# The helical face of KLRG1 and its antibody contacts

## The phenylalanine on the helix

The most distinctive feature of this site is a phenylalanine presented on a helix, with two glutamates close by in the same helix and an arginine in the loop just before it. A greasy ring beside acidic and basic groups asks a binder for hydrophobic cover and polar partners at once. The target is killer cell lectin-like receptor subfamily G member 1 (KLRG1), from Archelosauria, an inhibitory receptor of natural killer and T cells.

Target sequence: MGYDGRCYYFSNGTRNWNESLEFCSSLDASLVIIKTKSDLEIINRYKEHFYYWIGLAKGAEGWRWVDGSPFTNDIITLENEAPNLNCGYLNTEKIVTIACESLRRWICIRDVNPTFGPSRAAS

Starting antibody, variable domains: VH: DVQLVESGGGLVQPGGSRKLSCAASGFTFSKNFMHWVRQAPEKGLEWVAYIFMSDEFKYYADTVKGRFTISRDNPKNTLFLQMTSLRSEDTAMYYCARLGIRGMILHEYMDVWGAGTTVTVSS VL: DIQLTQSPASLAVSLGQRVTISCRASESLSEYGGDELQWYQQKPGQPPKLLIYAVSNLHSGVPARFSGSGSGTDFSLNIHPVEEDDIAMYFCQQHHGHTWTFGGGTKLEIK

The two are predicted to dock like this:
Amino acid sequence: MGYDGRCYYFSNGTRNWNESLEFCSSLDASLVIIKTKSDLEIINRYKEHFYYWIGLAKGAEGWRWVDGSPFTNDIITLENEAPNLNCGYLNTEKIVTIACESLRRWICIRDVNPTFGPSRAAS
Amino acid sequence: DVQLVESGGGLVQPGGSRKLSCAASGFTFSKNFMHWVRQAPEKGLEWVAYIFMSDEFKYYADTVKGRFTISRDNPKNTLFLQMTSLRSEDTAMYYCARLGIRGMILHEYMDVWGAGTTVTVSS
Amino acid sequence: DIQLTQSPASLAVSLGQRVTISCRASESLSEYGGDELQWYQQKPGQPPKLLIYAVSNLHSGVPARFSGSGSGTDFSLNIHPVEEDDIAMYFCQQHHGHTWTFGGGTKLEIK
């Protein structure tokens, strides 16, 4: 499903967070990143009532998206933070933290029209 | 044409070892997850193992765990199954199969199968 | 692990008749995911080939006389009208977590 030069893929099966990331990579994609309200609206339009892994995990420097950018509460908030709950899935309204070995559906995103800038940094 | 060709089967004594190969052609092997499936004479199909794009993610049926090792050589487009501590119940036709993925809703199945190679474990 | 039970184990029918093959899962396949149930055909002396994915979707090149249905724990493969080329074993398959499971198979013969 393409929108604004991006393709979204929604799993029907379940995997843990790391397997889901690798699965997306096999499609030249990554786990989805939610940086704008538009991103969230597109996801909510198509995810129905299921809950999905997204590309958000907690490392040594805190919660970060899989592109390395830090998580901020501007668009959506985290729920249920606790030690060893280091991966995030999207419910209807919030990101819920859970153990990365849990089995969930996942969402991949692939950028079909990459943006290039002077710094060669990925967006 | 997409093709999978297994080799390396034959007669082996109980407790012995054997390494099967599966040569892939007609698709980008390094981007595809691969399976081994076996079928004992006059019996049904039994999933044996699968592997993601690298040796980092590998999974086995309980019946072979600890005795069989799945691996791949991506530059050579070859999938392997190293079998050790072979038992009479390991006698079967061994197939390699490619994980197929389709649609915006990601459905997974085994879309391409080889013709198989027979392993016979007997004294 | 989820077990898949197929019935019948074998059957023989006349050309042109309807065949229904049942696949029952020991647990609902829709828990935490969607119904991911596949059907494979294995003709004598050949490897399996995919017929139907995700319950009811025909794989490319599969004749419309094959169809699939079901949800939860109960699934069916239907063949109508049966042709001589349909002599084969039929297997259902699911995957959950790290494990892939096949049903025991159903042998179809023409009488």

Residues are numbered sequentially along each chain. The prefixes H: and L: mark the binder's heavy and light chains, and residues without a prefix belong to the target. Structures and binding changes alike are computed, the latter from a prediction model's score for the interface, and nothing here was measured in the lab.

The phenylalanine is F23, the glutamates are E19 and E22, and the arginine is R15. In the starting model, H:F33, H:I101 and H:L106 pack against F23, while H:F52 and H:F57 lie over E19 and E22. The light chain sits mainly by N12. This antibody is the first reference. Each mutant is compared with the reference of the moment, and replaces it only if it scores higher.

## CDR-H2 and CDR-L1 around E19, E22 and N12

The first mutant is H:Y59M/L:E36Y. In the reference, H:Y59 in CDR-H2 hydrogen-bonds to E19 and packs on it, and L:E36 in CDR-L1 does the same with N12. The mutant is predicted to be deleterious, so the reference stays. H:M59 only grazes E19, whereas L:Y36 bonds to the backbone of N12 and packs on N12 and G13. A likely reason is that methionine cannot replace tyrosine's hydrogen bond to the glutamate, though the paired swaps leave this unproven.

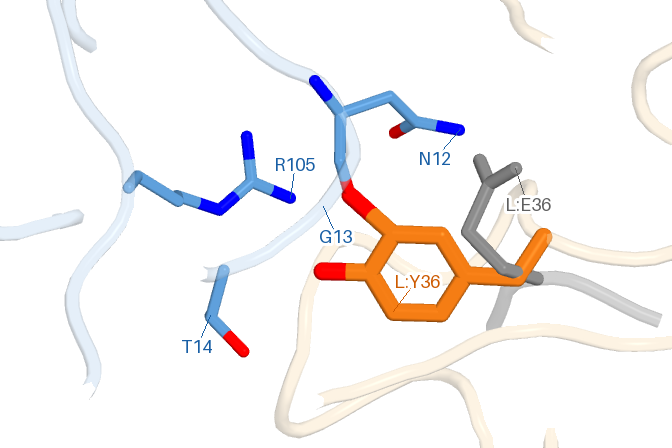
Close-up of L:E36Y near N12, G13, T14 and R105, with the old side chain gray, the new one orange and the target's residues blue. In every panel, a dashed line is a polar contact in that particular model; the discussion ignores those that don't recur across predictions.

The next mutant, H:M53T/L:E31Y/L:Y32G, changes one residue in CDR-H2 and two in CDR-L1. H:M53 packs on E22, S25 and S26; L:E31 has no steady contact, and L:Y32 lies at the edge of T14 and R105. By the score this mutant is superior, and it becomes the reference. H:T53 now hydrogen-bonds to E22 through both its backbone and its side chain, and the backbone of L:Y31 bonds to R105. L:G32 makes only marginal contacts. The small, polar threonine probably suits acidic E22 better than methionine does, but the three swaps are not separated.

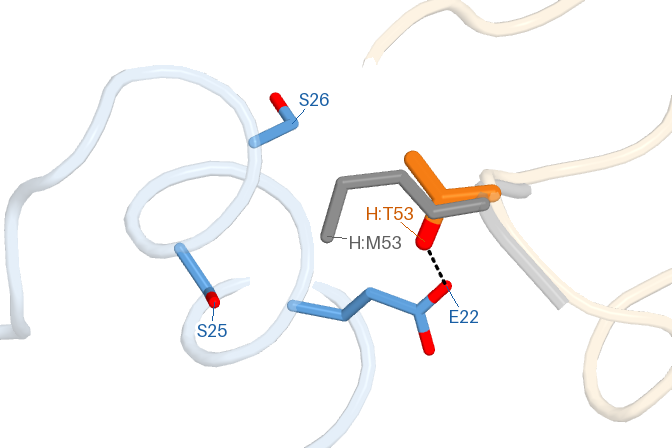
Close-up of H:M53T beside E22, S25 and S26.

H:Y50F/H:Y59M/L:G32D follows. H:Y50 has a marginal contact with R15, H:Y59 hydrogen-bonds to E19, and L:G32 sits loosely near N12, F50 and R105. The prediction is neutral, and the reference is kept. H:F50 behaves as the tyrosine did, H:M59 packs on E19 without the hydrogen bond, and the backbone of L:D32 bonds to R105. H:F33 gains packing on S26, while H:K31 loses its bond to the backbone of S25 and H:I101 its packing on L27. Gains and losses may simply offset each other, so the H:Y59 bond need not be decisive by itself.

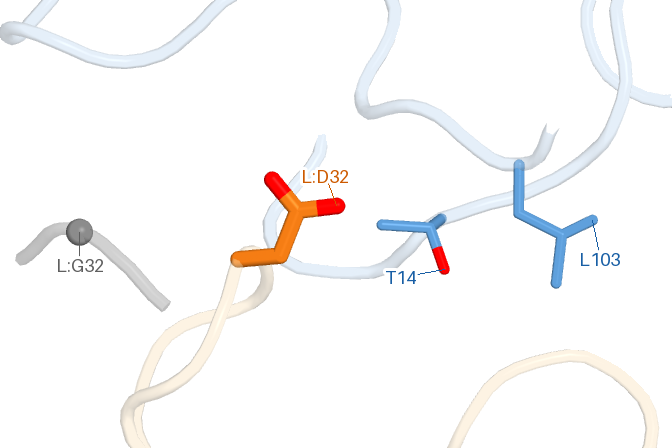
Close-up of L:G32D near T14 and L103, with the old binder laid onto the new pose.

## CDR-H3 over F23, and its neighbours

H:Y59F/H:G103P pairs a CDR-H2 swap with one in CDR-H3. H:Y59 still hydrogen-bonds to E19 in the reference, and H:G103 lies against the edge of Y9. This mutant scores far below the reference, which stands. H:F59 packs on E19 but has no hydroxyl to bond with it, and H:P103 packs on Y9. Three other contacts disappear: H:K31 with the backbone of S25, the backbone of H:T53 with E22, and H:I105 with N12. Rigid proline in place of flexible glycine may disturb the CDR-H3 loop, an inference that the companion swap leaves open.

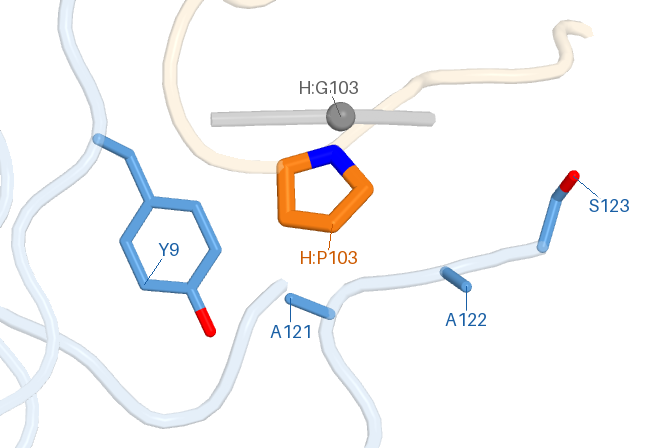
Close-up of H:G103P near Y9, A121, A122 and S123.

In H:F57L/L:G34T, the heavy-chain swap replaces a CDR-H2 ring that packs on N18, E19 and E22. L:G34, in CDR-L1, hydrogen-bonds to N12 through its backbone. The mutant is inferior by the score and is not carried forward. H:L57 keeps E19 and E22 but loses N18, while L:T34 retains its backbone bond. The backbone of H:S54 even gains a bond to E22. Leucine is smaller than phenylalanine and not aromatic, which may leave the helix less well covered.

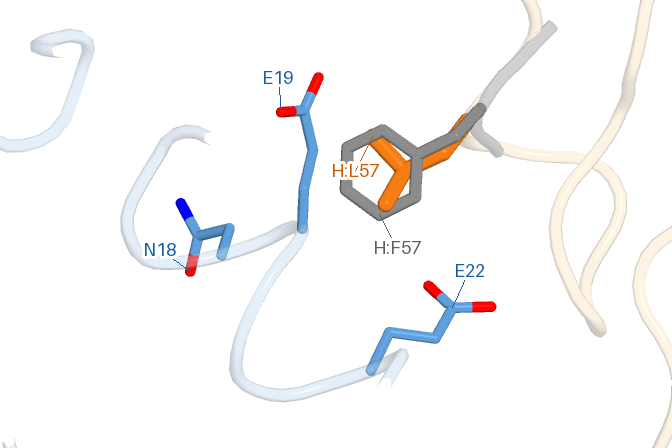
Close-up of H:F57L over N18, E19 and E22.

The next pair is H:R102G/L:G32D. H:R102, in CDR-H3, has only a marginal contact with S123, and L:G32 lies loosely beside N12, F50 and R105. The prediction is deleterious, and the reference holds. H:G102 keeps the same faint contact. L:D32 packs on F50 and R105, forms a salt bridge with R105 and bonds to it through its backbone, while H:I101 loses L27. The contacts do not explain the lower score, since an added salt bridge would normally be expected to help.

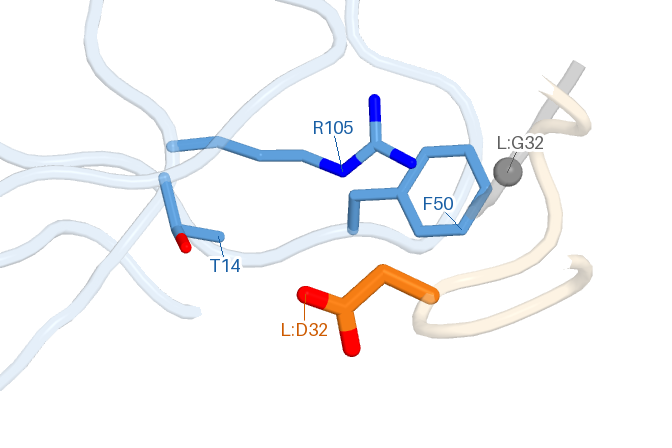
Close-up of L:G32D near T14, F50 and R105, with the old binder laid onto the new pose.

H:L106G/L:Y31H reaches the centre of CDR-H3. H:L106 packs on Y9, F10, S11, F23 and L27, and its backbone pairs with that of F10. L:Y31 bonds to R105 through its backbone. Against the reference, this mutant is strongly inferior and is set aside. H:G106 retains only faint contacts with Y9 and F10, while L:H31 keeps its bond. Glycine has no side chain to cover the hydrophobic surface, the probable reason for the drop.

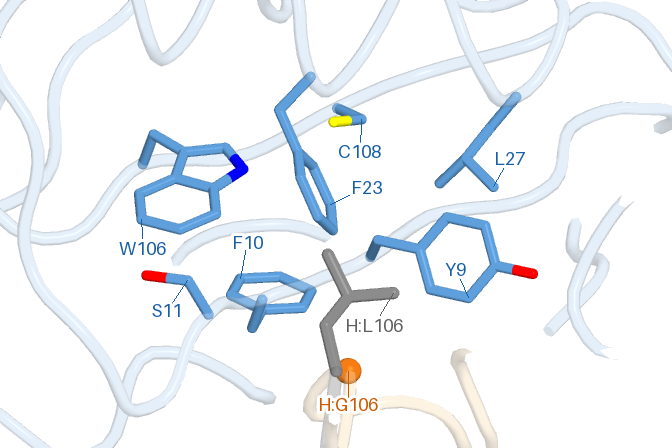
Close-up of H:L106G among Y9, F10, S11, F23, L27, W106 and C108.

H:F57Y/H:I101M alters two hydrophobic residues. H:F57 packs on N18, E19 and E22; H:I101, in CDR-H3, packs on F23 and L27. The mutant scores below the reference, which remains in place. H:Y57 loses N18, and H:M101 keeps both its partners, but the neighbouring H:L106 no longer packs on F10 or S11. Methionine's longer side chain may crowd that leucine, although the tyrosine swap could also contribute.

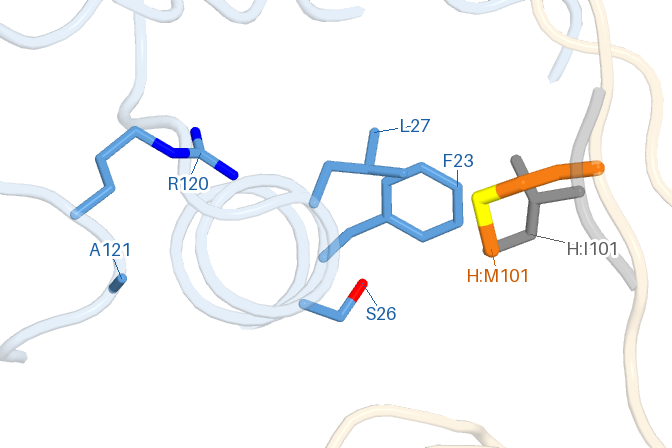
Close-up of H:I101M near F23, S26, L27, R120 and A121.

H:L106A/L:G33L returns to the central leucine, with its packing and backbone pairing as before. L:G33, in CDR-L1, merely approaches N12. This combination is predicted to be deleterious, and the reference is unchanged. H:A106 packs on F23 alone and loses the backbone pairing with F10. L:L33 gains a backbone bond to N12 and packs on E48 and F50. Alanine is probably too small to fill leucine's place, and the light-chain gains do not make up for it.

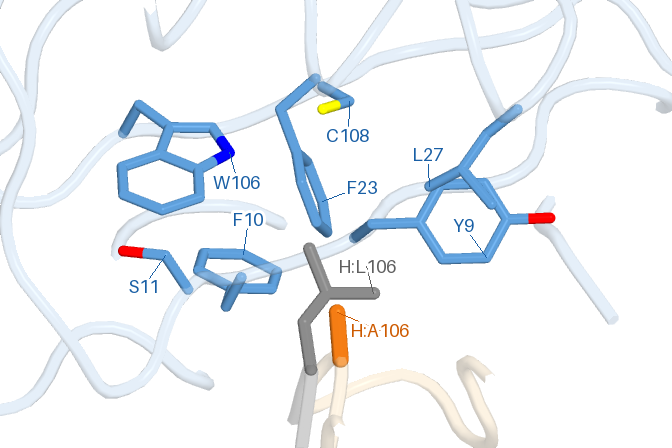
Close-up of H:L106A among Y9, F10, S11, F23, L27, W106 and C108.

H:K31R/H:L106R joins CDR-H1 to the same CDR-H3 position. H:K31 bonds to the backbone of S25, packs on S26 and forms a salt bridge with D28; H:L106 holds its usual hydrophobic contacts. The score falls far below the reference, and the mutant is dropped. Neither arginine is placed reliably by the model, so no new contacts can be read. Since H:K31R preserves the positive charge, the likelier problem is a charged side chain in leucine's greasy surroundings, but the pair does not prove it.

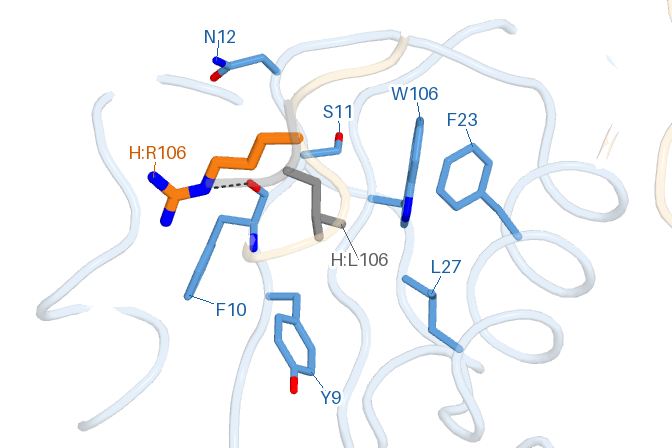
Close-up of H:L106R near Y9, F10, S11, N12, F23, L27 and W106.

## Aromatic and charged positions over the helix

H:F52Y/H:I101V makes two conservative swaps. H:F52, in CDR-H2, packs on R15, E19 and E22, and H:I101 on F23 and L27. The mutant is predicted to be beneficial and becomes the reference. H:Y52 keeps the packing and adds a hydrogen bond to R15, while H:V101 keeps both hydrophobic partners. H:F33 also packs on S26, and the backbone of H:S54 bonds to E22. Tyrosine's hydroxyl probably helps by offering R15 a polar partner without giving up the ring, though the valine swap may share the credit.

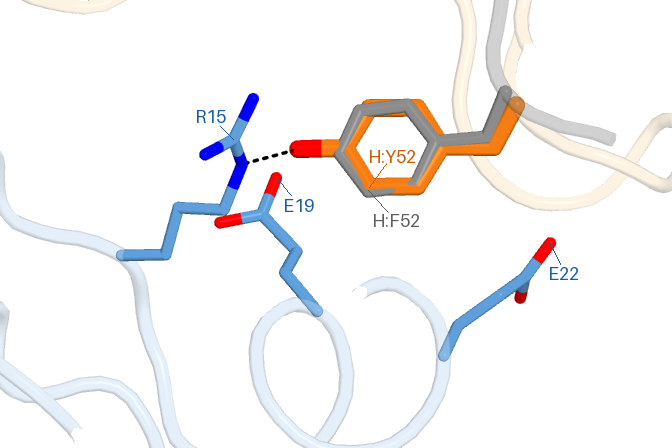
Close-up of H:F52Y beside R15, E19 and E22.

In H:F33Y/H:Y59V, the first swap is in CDR-H1, where H:F33 packs on F23 and S26. The second again removes the tyrosine that bonds to E19. By the score the mutant is inferior, leaving the reference as it was. H:Y33 keeps its packing and bonds to the backbone of F23, but H:V59 has no steady contact. H:K31 loses its bond to S25, and H:T53 and H:S54 lose their backbone bonds to E22. Valine's side chain cannot hydrogen-bond to E19, which may be part of the cost.

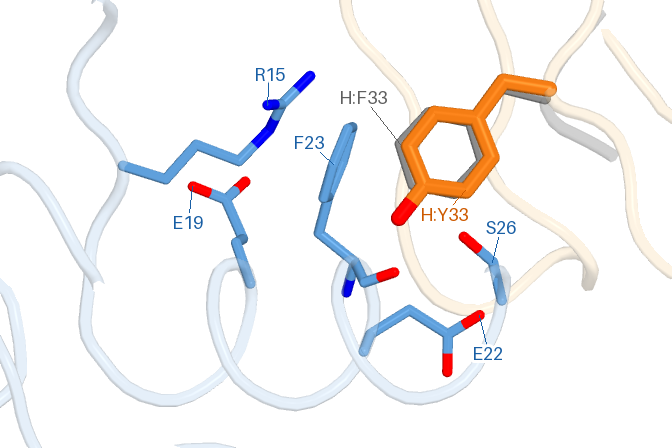
Close-up of H:F33Y near R15, E19, E22, F23 and S26.

H:E56R/H:L99H places a positive charge in CDR-H2 and a histidine in CDR-H3. H:E56 lies close to E22, which has the same charge, and H:L99 is at the fringe of F23. This mutant is superior by the score and becomes the reference. H:R56 packs on N18, and H:H99 has no steady contact. H:T53 gains S26, H:S54 gains a side-chain bond to E22 and H:L106 packs on L27, while H:Y52 loses its packing on R15 but not its hydrogen bond. Relief of the repulsion between two glutamates is the plainest explanation, with the histidine's share unknown.

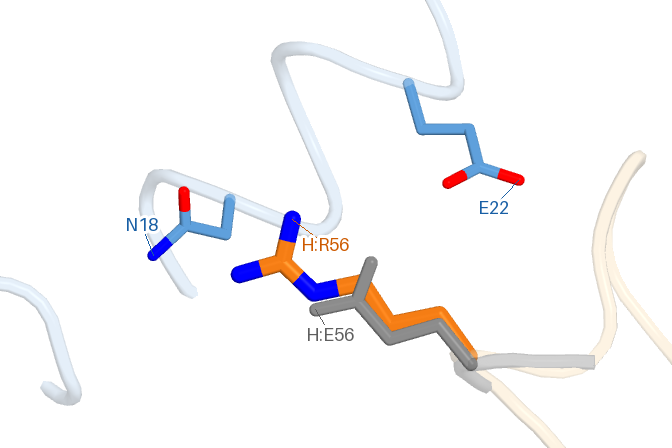
Close-up of H:E56R near N18 and E22.

H:N32Q/H:Y52T tests CDR-H1 and CDR-H2 together. H:N32 has no steady contact, whereas H:Y52 hydrogen-bonds to R15 and packs on E19 and E22. The mutant is predicted to be deleterious, and the reference survives. H:Q32 still touches nothing steadily. H:T52 packs on E19 and bonds to E22 but gives up R15, and both H:F33 and H:T53 lose S26. Threonine lacks the aromatic surface that tyrosine spreads over the helix, a likely reason for the loss.

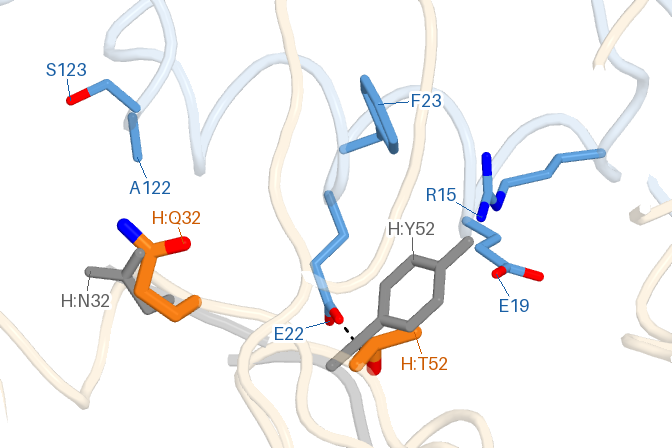
Close-up of H:Y52T and H:N32Q near R15, E19, E22, F23, A122 and S123.

## The final complex

The best design overall is the H:E56R/H:L99H mutant, which also carries H:M53T, H:F52Y, H:I101V, L:E31Y and L:Y32G. It scores far above the starting antibody, and its interface is predicted with confidence.

Final antibody, variable domains: VH: DVQLVESGGGLVQPGGSRKLSCAASGFTFSKNFMHWVRQAPEKGLEWVAYIYTSDRFKYYADTVKGRFTISRDNPKNTLFLQMTSLRSEDTAMYYCARHGVRGMILHEYMDVWGAGTTVTVSS VL: DIQLTQSPASLAVSLGQRVTISCRASESLSYGGGDELQWYQQKPGQPPKLLIYAVSNLHSGVPARFSGSGSGTDFSLNIHPVEEDDIAMYFCQQHHGHTWTFGGGTKLEIK

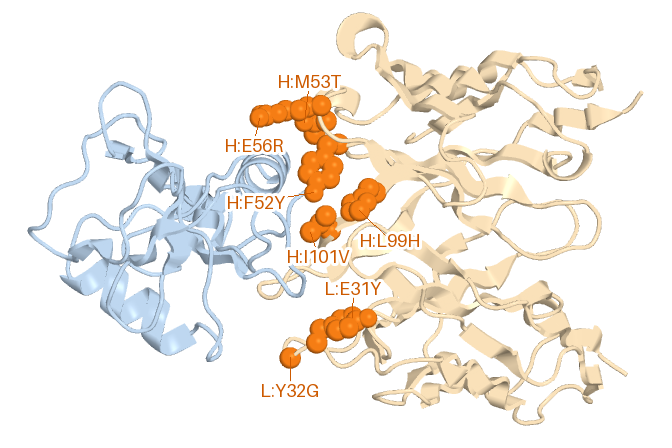
The whole final complex, target pale blue and binder pale orange, with the side chains that differ from the start as orange spheres.

## What this target wants from a binder

The predictions favor a hydrophobic centre ringed by polar and charged partners. At the centre, H:106 wants leucine over F23, L27 and the neighbouring strand: glycine, alanine and arginine all score lower there, each alongside another swap. H:101 accepts valine in a favorable pair, while methionine appears in an unfavorable one. Proline at H:103 is best avoided, with the same reservation.

Over the helix, H:52 favors an aromatic residue that can also hydrogen-bond to R15, and H:57 favors phenylalanine over leucine or tyrosine. Near E22, the predictions favor a small hydroxyl side chain at H:53 and the removal of negative charge at H:56. Tyrosine at H:59 is a sensible choice for E19, although methionine is neutral in one combination. H:K31 offers a positive charge to D28.

The light chain contributes mostly backbone bonds to N12 and R105, so its lessons are weaker. L:E36 is worth keeping for N12, and an aspartate at L:32 brings no predicted benefit, even when it forms a salt bridge with R105. An added contact is therefore not enough: it has to come without disturbing the packing around F23 or the bonds to E19 and E22.